User: The target is protein ApaG from Portibacter.

Target sequence: MSRFLIPDIVVKPKARYEQMHSFPHLSKFVHSYHIKIENQSEMVVQLISRHWFIVNGFGEVREVEGVGVIGKQPVIGPGEFYEYDSWSPINTEIGKMYGSFTMLNVGENQIFEVEVPEFKLNADHIAN

Starting minibinder: PIRFHMTRAEAERMMREALREAERETGDREEAVRYVFQAAMILSSLLPGEDEEEIDKLFDFFT

Predicted starting complex, target first:
């Protein structure tokens, strides 16, 4: 197979500190994040799994891998998008998160990965 | 102090079932997700220290 086609998928994360769900005195700083997954290709794709790297203010890395997102493996048609909200607790006031989705090109029965751009997980008094 | 032990698979099953139940009761998936996540955060606040790694498995579902 000398020819290979990767669907053009764009992932747009946006995080927000959740003060009302955080316990700073217990070093629990909760963020919500909104993920928008845009299928800019002419192909049908399906989200299969996620792989996250969550980095705290000490540089410690926690990895999270799992099937789907919040129990879903959405199928995203050409020119369509899927959005969801998720949450990540970290043990510091400053952090960041990045990762990837494993996806299926349904028509080609081909697995591929989509990178999620890095985004900050900073508590409100730190966020600028 | 009570030690809390579960596999990642057990944690995932627990969270999926809790979410399914909450969604059935509320009729709104977003509200159900928020509710179950809040319950996990409260549990986490009651089990600090050496049980932290076990509690993290509950949060993996929501991350």
């Amino acid at each position: 197979m000398s020819r290979f086609l990767i669907p053009d998928i764009v992932v747009k994360p946006k995080a927000r500190y959740e003060q009302m769900h955080s316990f700073p005195h217990l070093s629990k700083f909760v963020h919500s994040y909104h993920i928008k997954i845009e299928n800019q290709s002419e192909m049908v794709v399906q989200l299969i799994s996620r792989h996250w790297f969550i980095v705290n203010g000490f540089g410690e890395v926690r990895e999270v891998e799992g099937v789907g997102v919040i129990g879903k493996q959405p199928v995203i048609g050409p020119g369509e998008f899927y959005e969801y909200d998720s949450w990540s607790p970290i043990n510091t006031e400053i952090g960041k998160m990045y990762g990837s989705f494993t996806m299926l090109n349904v028509g080609e029965n081909q697995i591929f990965e989509v990178e999620v751009p890095e985004f900050k997980l900073n508590a409100d008094h730190i966020a600028n | 102090p009570i030690r809390f032990h579960m596999t990642r698979a057990e944690a995932e099953r627990m969270m999926r079932e809790a979410l399914r139940e909450a969604e059935r009761e509320t009729g709104d998936r977003e509200e159900a997700v928020r509710y179950v996540f809040q319950a996990a955060m409260i549990l986490s606040s009651l089990l600090p220290g050496e049980d932290e790694e076990e509690i993290d498995k509950l949060f993996d579902f929501f991350t």

Advisor: All structures and binding outcomes here are computed predictions, not laboratory measurements.

User: Does editing the binder with E30→H, V33→K, S44→W and T63→F compromise binding?

Advisor: Yes, severely, and the model cannot place this mutant reliably. In the starting design, our reference, V33 on helix 2 rests against target I70 and W87, and terminal T63 against V64 and S88. Charge or bulk may fit poorly there, though no edit is isolated.

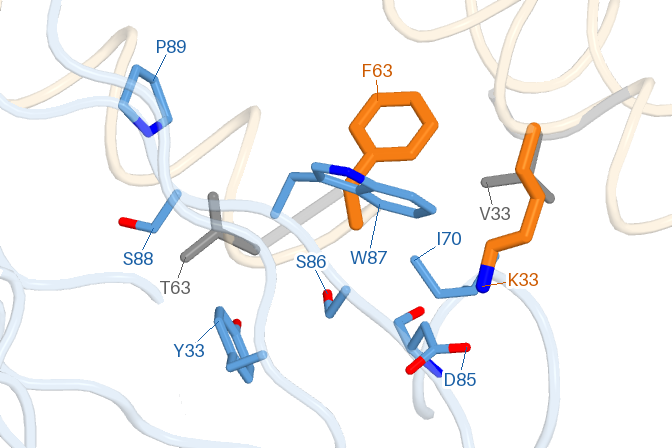
T63→F and V33→K overlaid on the earlier pose near target I70, W87 and S88, with old side chains gray, new ones orange and target residues blue. These views use one predicted model apiece and draw its polar contacts as dashes; the text goes by what most predictions agree on, which may be fewer bonds.

User: With F61→E and F62→Y, does the binder hold on as well as before?

Advisor: No, its predicted hold is far weaker, with no dependable pose. Both helix 3 phenylalanines contact target I70, so a carboxylate at 61 plausibly spoils a nonpolar contact.

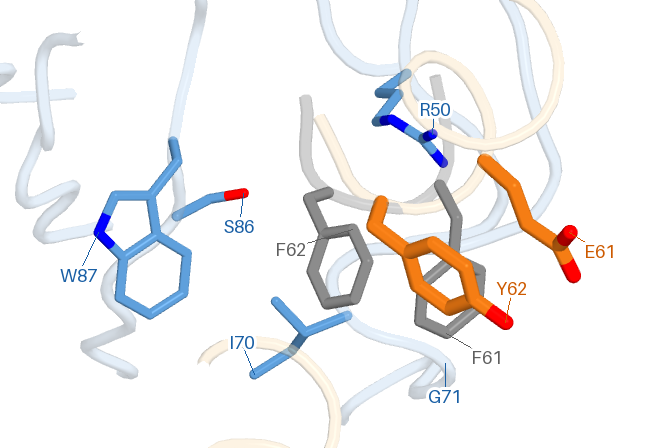
F61→E and F62→Y beside target I70, G71 and W87.

User: Are R29→W and M41→Y harmful or helpful?

Advisor: Harmful in the prediction, which leaves the pose uncertain. On helix 2, R29 hydrogen-bonds to the target's I70 backbone, while M41 lies against target F23, K28 and V30. Tryptophan may miss that bond, or tyrosine's hydroxyl may be unwelcome.

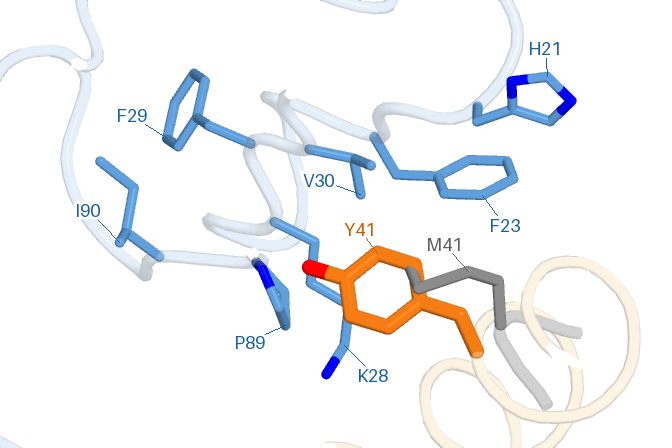
M41→Y near target F23, K28 and V30.

User: Which direction does binding move with S44→Q and F59→R?

Advisor: Sharply downward, the model predicts, without settling on a pose. S44 hydrogen-bonds to target K28, and F59 covers target P89. Arginine probably suits that nonpolar spot poorly.

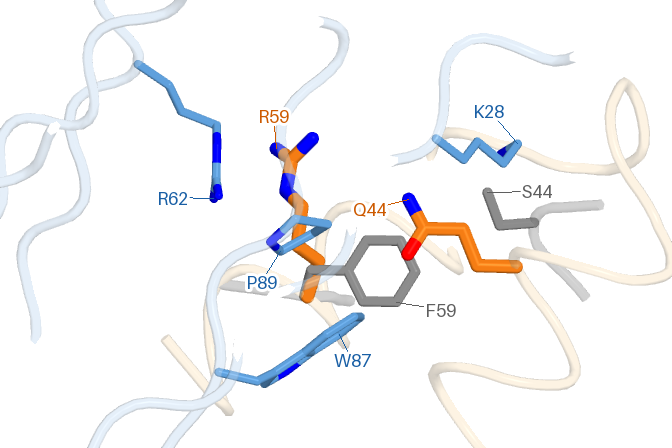
S44→Q and F59→R near target K28 and P89.

User: Claim: the mutant with F37→L and F61→W binds about as well as the reference. True or false?

Advisor: False; predicted binding is worse and the placement unclear. F37 on helix 2 meets target V30 and W87, and F61 meets I70 and G71. Both replacements stay hydrophobic, so shape may matter.

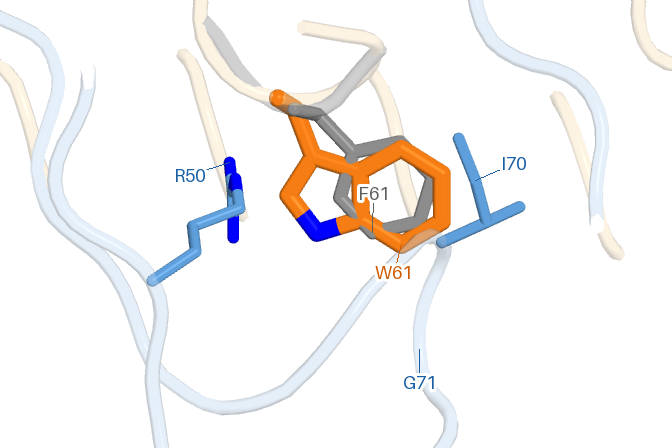
F61→W beside target R50, I70 and G71.

User: Do H5→N, M6→L, M41→L and E50→D compromise binding?

Advisor: No, the mutant is predicted to match the reference, which stays. Binder loop positions 5, 6 and 50 make no lasting target contact. Leucine at 41 trades target F23, K28 and V30 for H21, suggesting some latitude there.

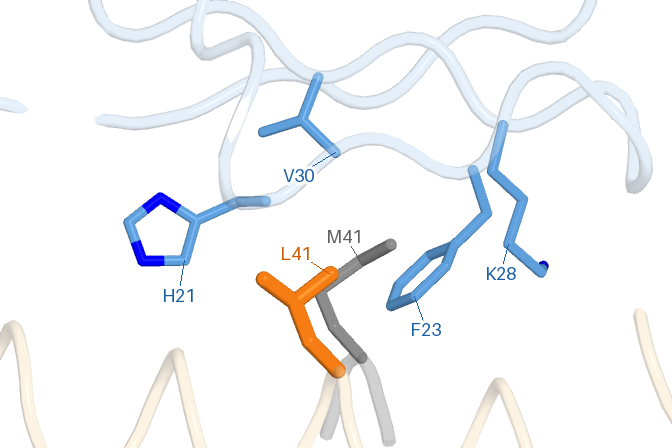
M41→L among target H21, F23, K28 and V30.

User: With S45→D and F61→Y, is the target held as well as before?

Advisor: No, less well in the model, and the pose is doubtful. S45 sits against target F23, and F61 against I70. Either edit adds polarity beside a hydrophobic side chain, a possible cost.

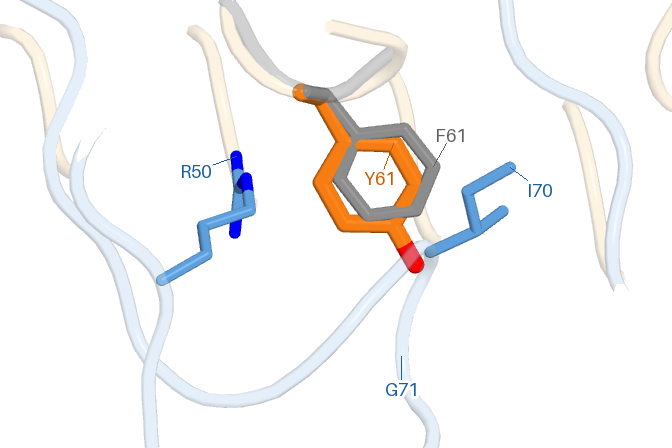
F61→Y beside target R50, I70 and G71.

User: Are E30→A and T63→I harmful or helpful?

Advisor: Helpful by prediction, so this mutant becomes the reference. Alanine removes a negative charge near target D85. Isoleucine keeps position 63 against target V64 and S88 and adds side-chain contact with W52 and I54. Relieved repulsion and better hydrophobic filling could both contribute, despite a lost backbone bond between binder F62 and target W87.

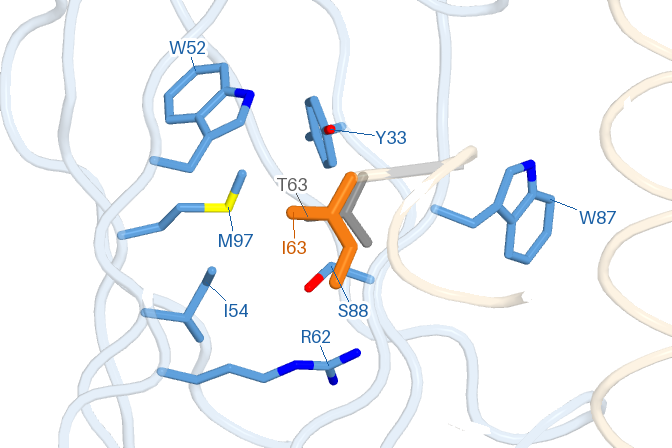
T63→I near target Y33, W52, I54 and S88.

User: Which way does binding move with R16→W, R34→L, F37→A and I63→V?

Advisor: Far downward in the model, with no trustworthy pose. R16 on helix 1 bonds to the target's G71 backbone, and R34 leans on target W87. Shrinking F37 and I63 probably leaves hydrophobic surface uncovered, but the causes cannot be separated.

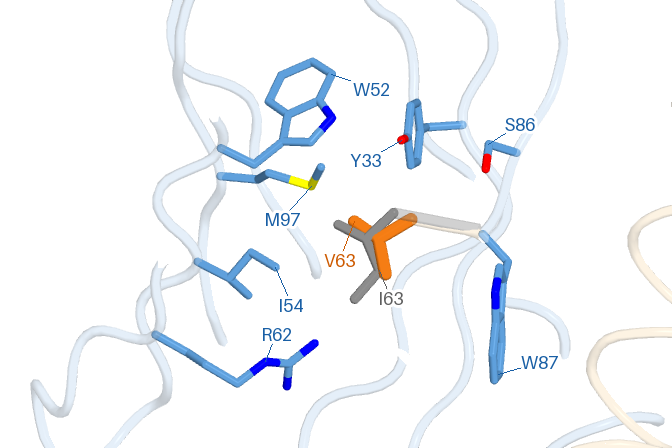
I63→V near target Y33, W52 and I54.

User: Claim: D56→E and F59→L leave binding about equal. True or false?

Advisor: False; predicted binding improves, and both edits carry forward. These helix 3 positions actually loosen their contacts, 56 with target R62 and 59 with target P89. Binder M41 and I63 now reach P89, so the interface may settle differently, but the contacts give no clear explanation.

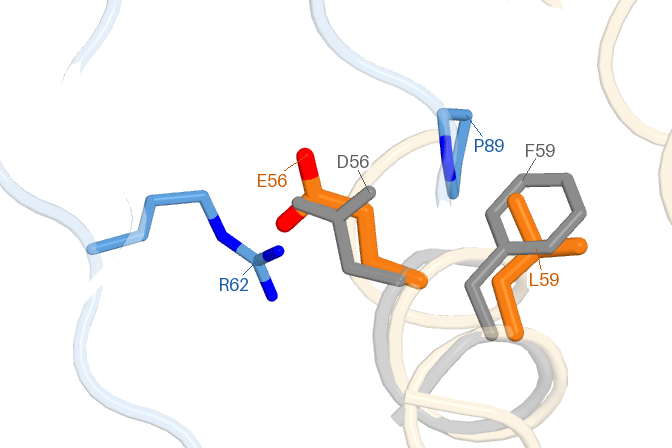
D56→E and F59→L beside target R62 and P89.

User: Do A30→K and M41→L compromise binding?

Advisor: No, computed binding is about level, and the reference stays. Lysine forms a salt bridge with target D85, while leucine keeps target F23 but leaves K28, V30 and P89. The effects may cancel, or both may be small.

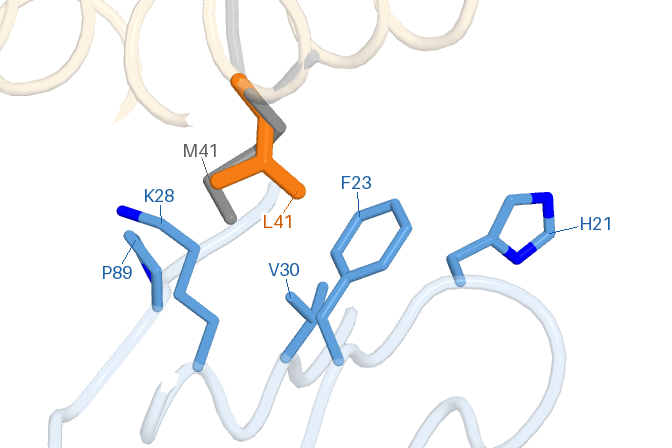
M41→L near target F23, K28, V30 and P89.

User: With Q38→T, M41→F, I42→R and S45→I, does the binder hold on as well?

Advisor: Yes, and better according to the model, making this the reference. Along helix 2, T38 keeps target H21 and adds W87, F41 retains all of methionine's partners, and I45 extends from target F23 to K28. R42 makes no lasting contact. Fuller nonpolar coverage plausibly outweighs the lost bond between binder S44 and target K28.

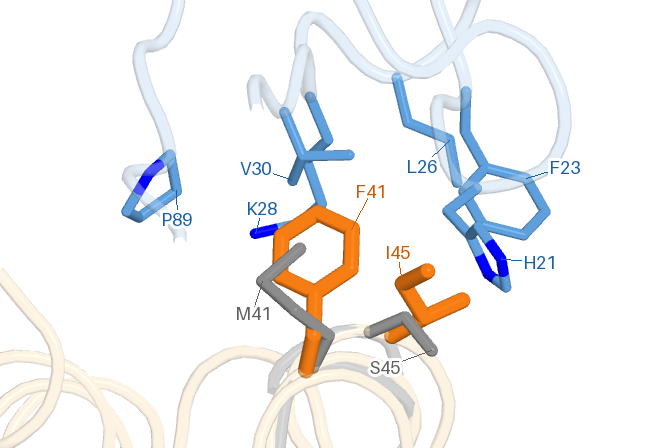
M41→F and S45→I near target F23, K28, V30 and P89.

User: Are F37→Y, R42→S, E56→Q and F62→N harmful or helpful?

Advisor: Very harmful, the model predicts. Y37 keeps target V30, W87 and P89, N62 keeps backbone bonds to target Y33 and S86, and position 42 stays clear. Q56 loses the salt bridge that E56 makes with target R62 in this reference, and binder R16 leaves target G71. These losses, or the added polarity, may contribute, though the largely preserved contacts hardly explain so large a drop.

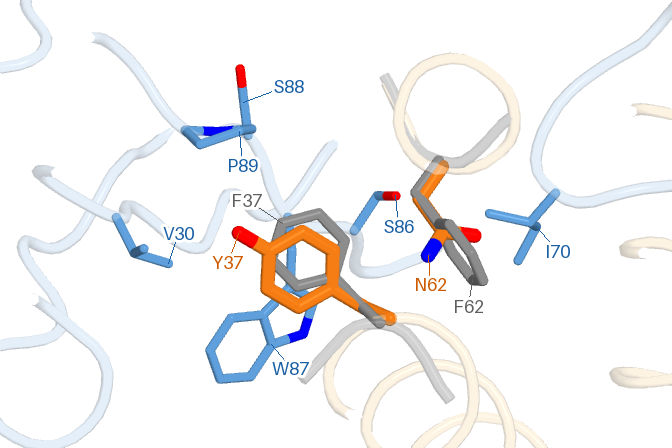
F37→Y and F62→N near target V30, S86, W87 and P89.

User: Where does binding go with R29→F, S44→G, L59→Q and D60→Y?

Advisor: Steeply down in the prediction, and the pose is unresolved. Tyrosine cannot replace the salt bridge from D60 on helix 3 to target R62, nor phenylalanine the bond from R29 to target I70. S44 and L59 only graze the target, though glycine could weaken helix 2.

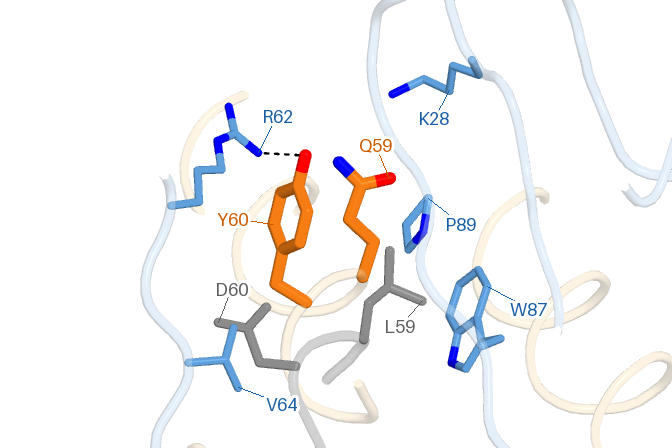
D60→Y and L59→Q near target R62, V64 and P89.

User: Claim: R29→F, F37→L, E52→Y and I63→V leave binding about equal. True or false?

Advisor: False; modelled binding is much worse. F29 still touches target I70 but loses the hydrogen bond, and Y52 on helix 3 gives up a salt bridge with target K28. L37 no longer reaches target V30 or P89, and V63 withdraws from target I54, S88 and P89. The smaller side chains appear to underfill their sites.

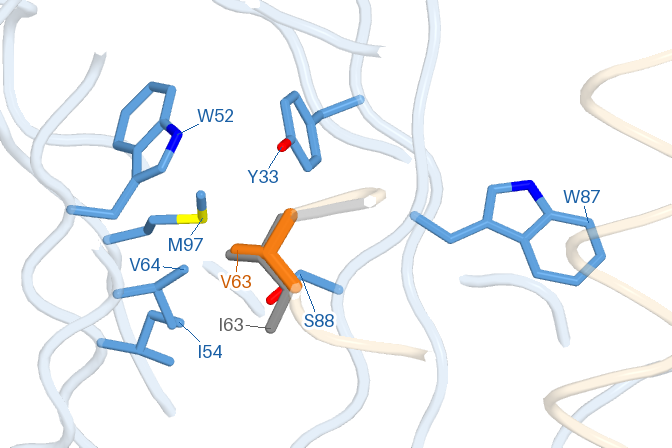
I63→V near target W52, I54, V64 and S88.

User: Do E56→K and L59→A compromise binding?

Advisor: Yes, predicted binding falls. Lysine ends the salt bridge with target R62, and alanine loses a light touch on target P89. Charge reversal beside an arginine is a plausible cause, though it is not tested alone.

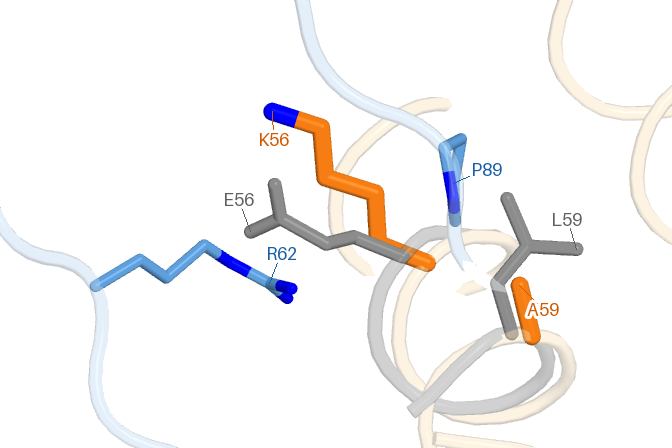
E56→K and L59→A near target R62 and P89.

User: With R16→E and E53→K, does the binder hold on as well as before?

Advisor: Yes, about as well by prediction, and the reference stays. E16 still rests on target G71 without arginine's hydrogen bond, which suggests that bond is dispensable. Binder position 53 stays off the target either way.

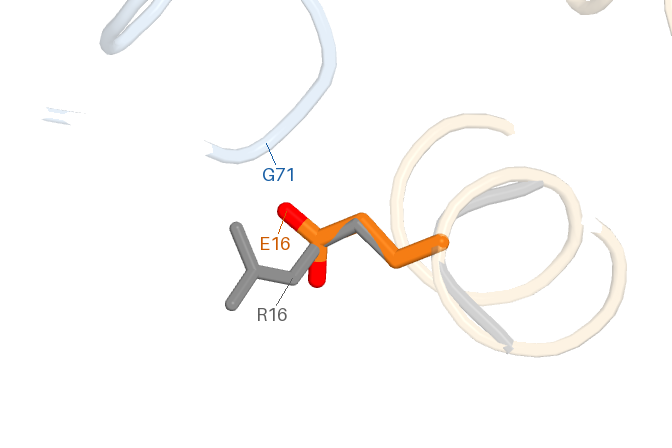
R16→E beside target G71.

User: Which design is best overall, and what does this target want?

Advisor: The best carries E30→A, Q38→T, M41→F, I42→R, S45→I, D56→E, F59→L and T63→I. Its interface is modelled with confidence, and its predicted binding is far better than the start's.

Final sequence: PIRFHMTRAEAERMMREALREAERETGDRAEAVRYVFTAAFRLSILLPGEDEEEIEKLLDFFI

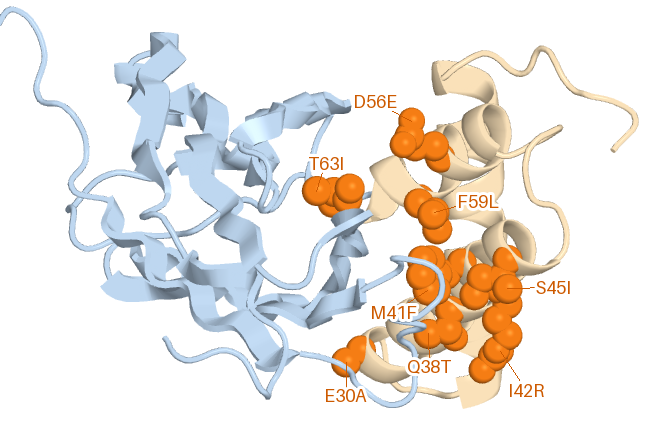
The final complex, with the target pale blue, the binder pale orange and side chains that differ from the start as orange spheres.

Edits come in groups, so individual preferences are inferences. The predictions favor a hydrophobic face on helix 2: F37 against target V30, W87 and P89, with F41 and I45 over target F23 and K28. At the binder's C-terminus, they favor F61 against target I70, F62 with its backbone bonded to target Y33 and S86, and I63 against target W52, I54 and V64.

Around these contacts, they favor acidic binder residues at 56 and 60 facing target R62 and at 52 facing target K28, plus R29 bonded to the target's I70 backbone. Binder position 30 accepts alanine or lysine near target D85, and leucine suffices at 59.

The predictions argue against shrinking binder residues 37 or 63, adding polarity at 37, 61 or 62, enlarging 61 or 63, putting an aromatic at 29, or removing the acids that face target R62.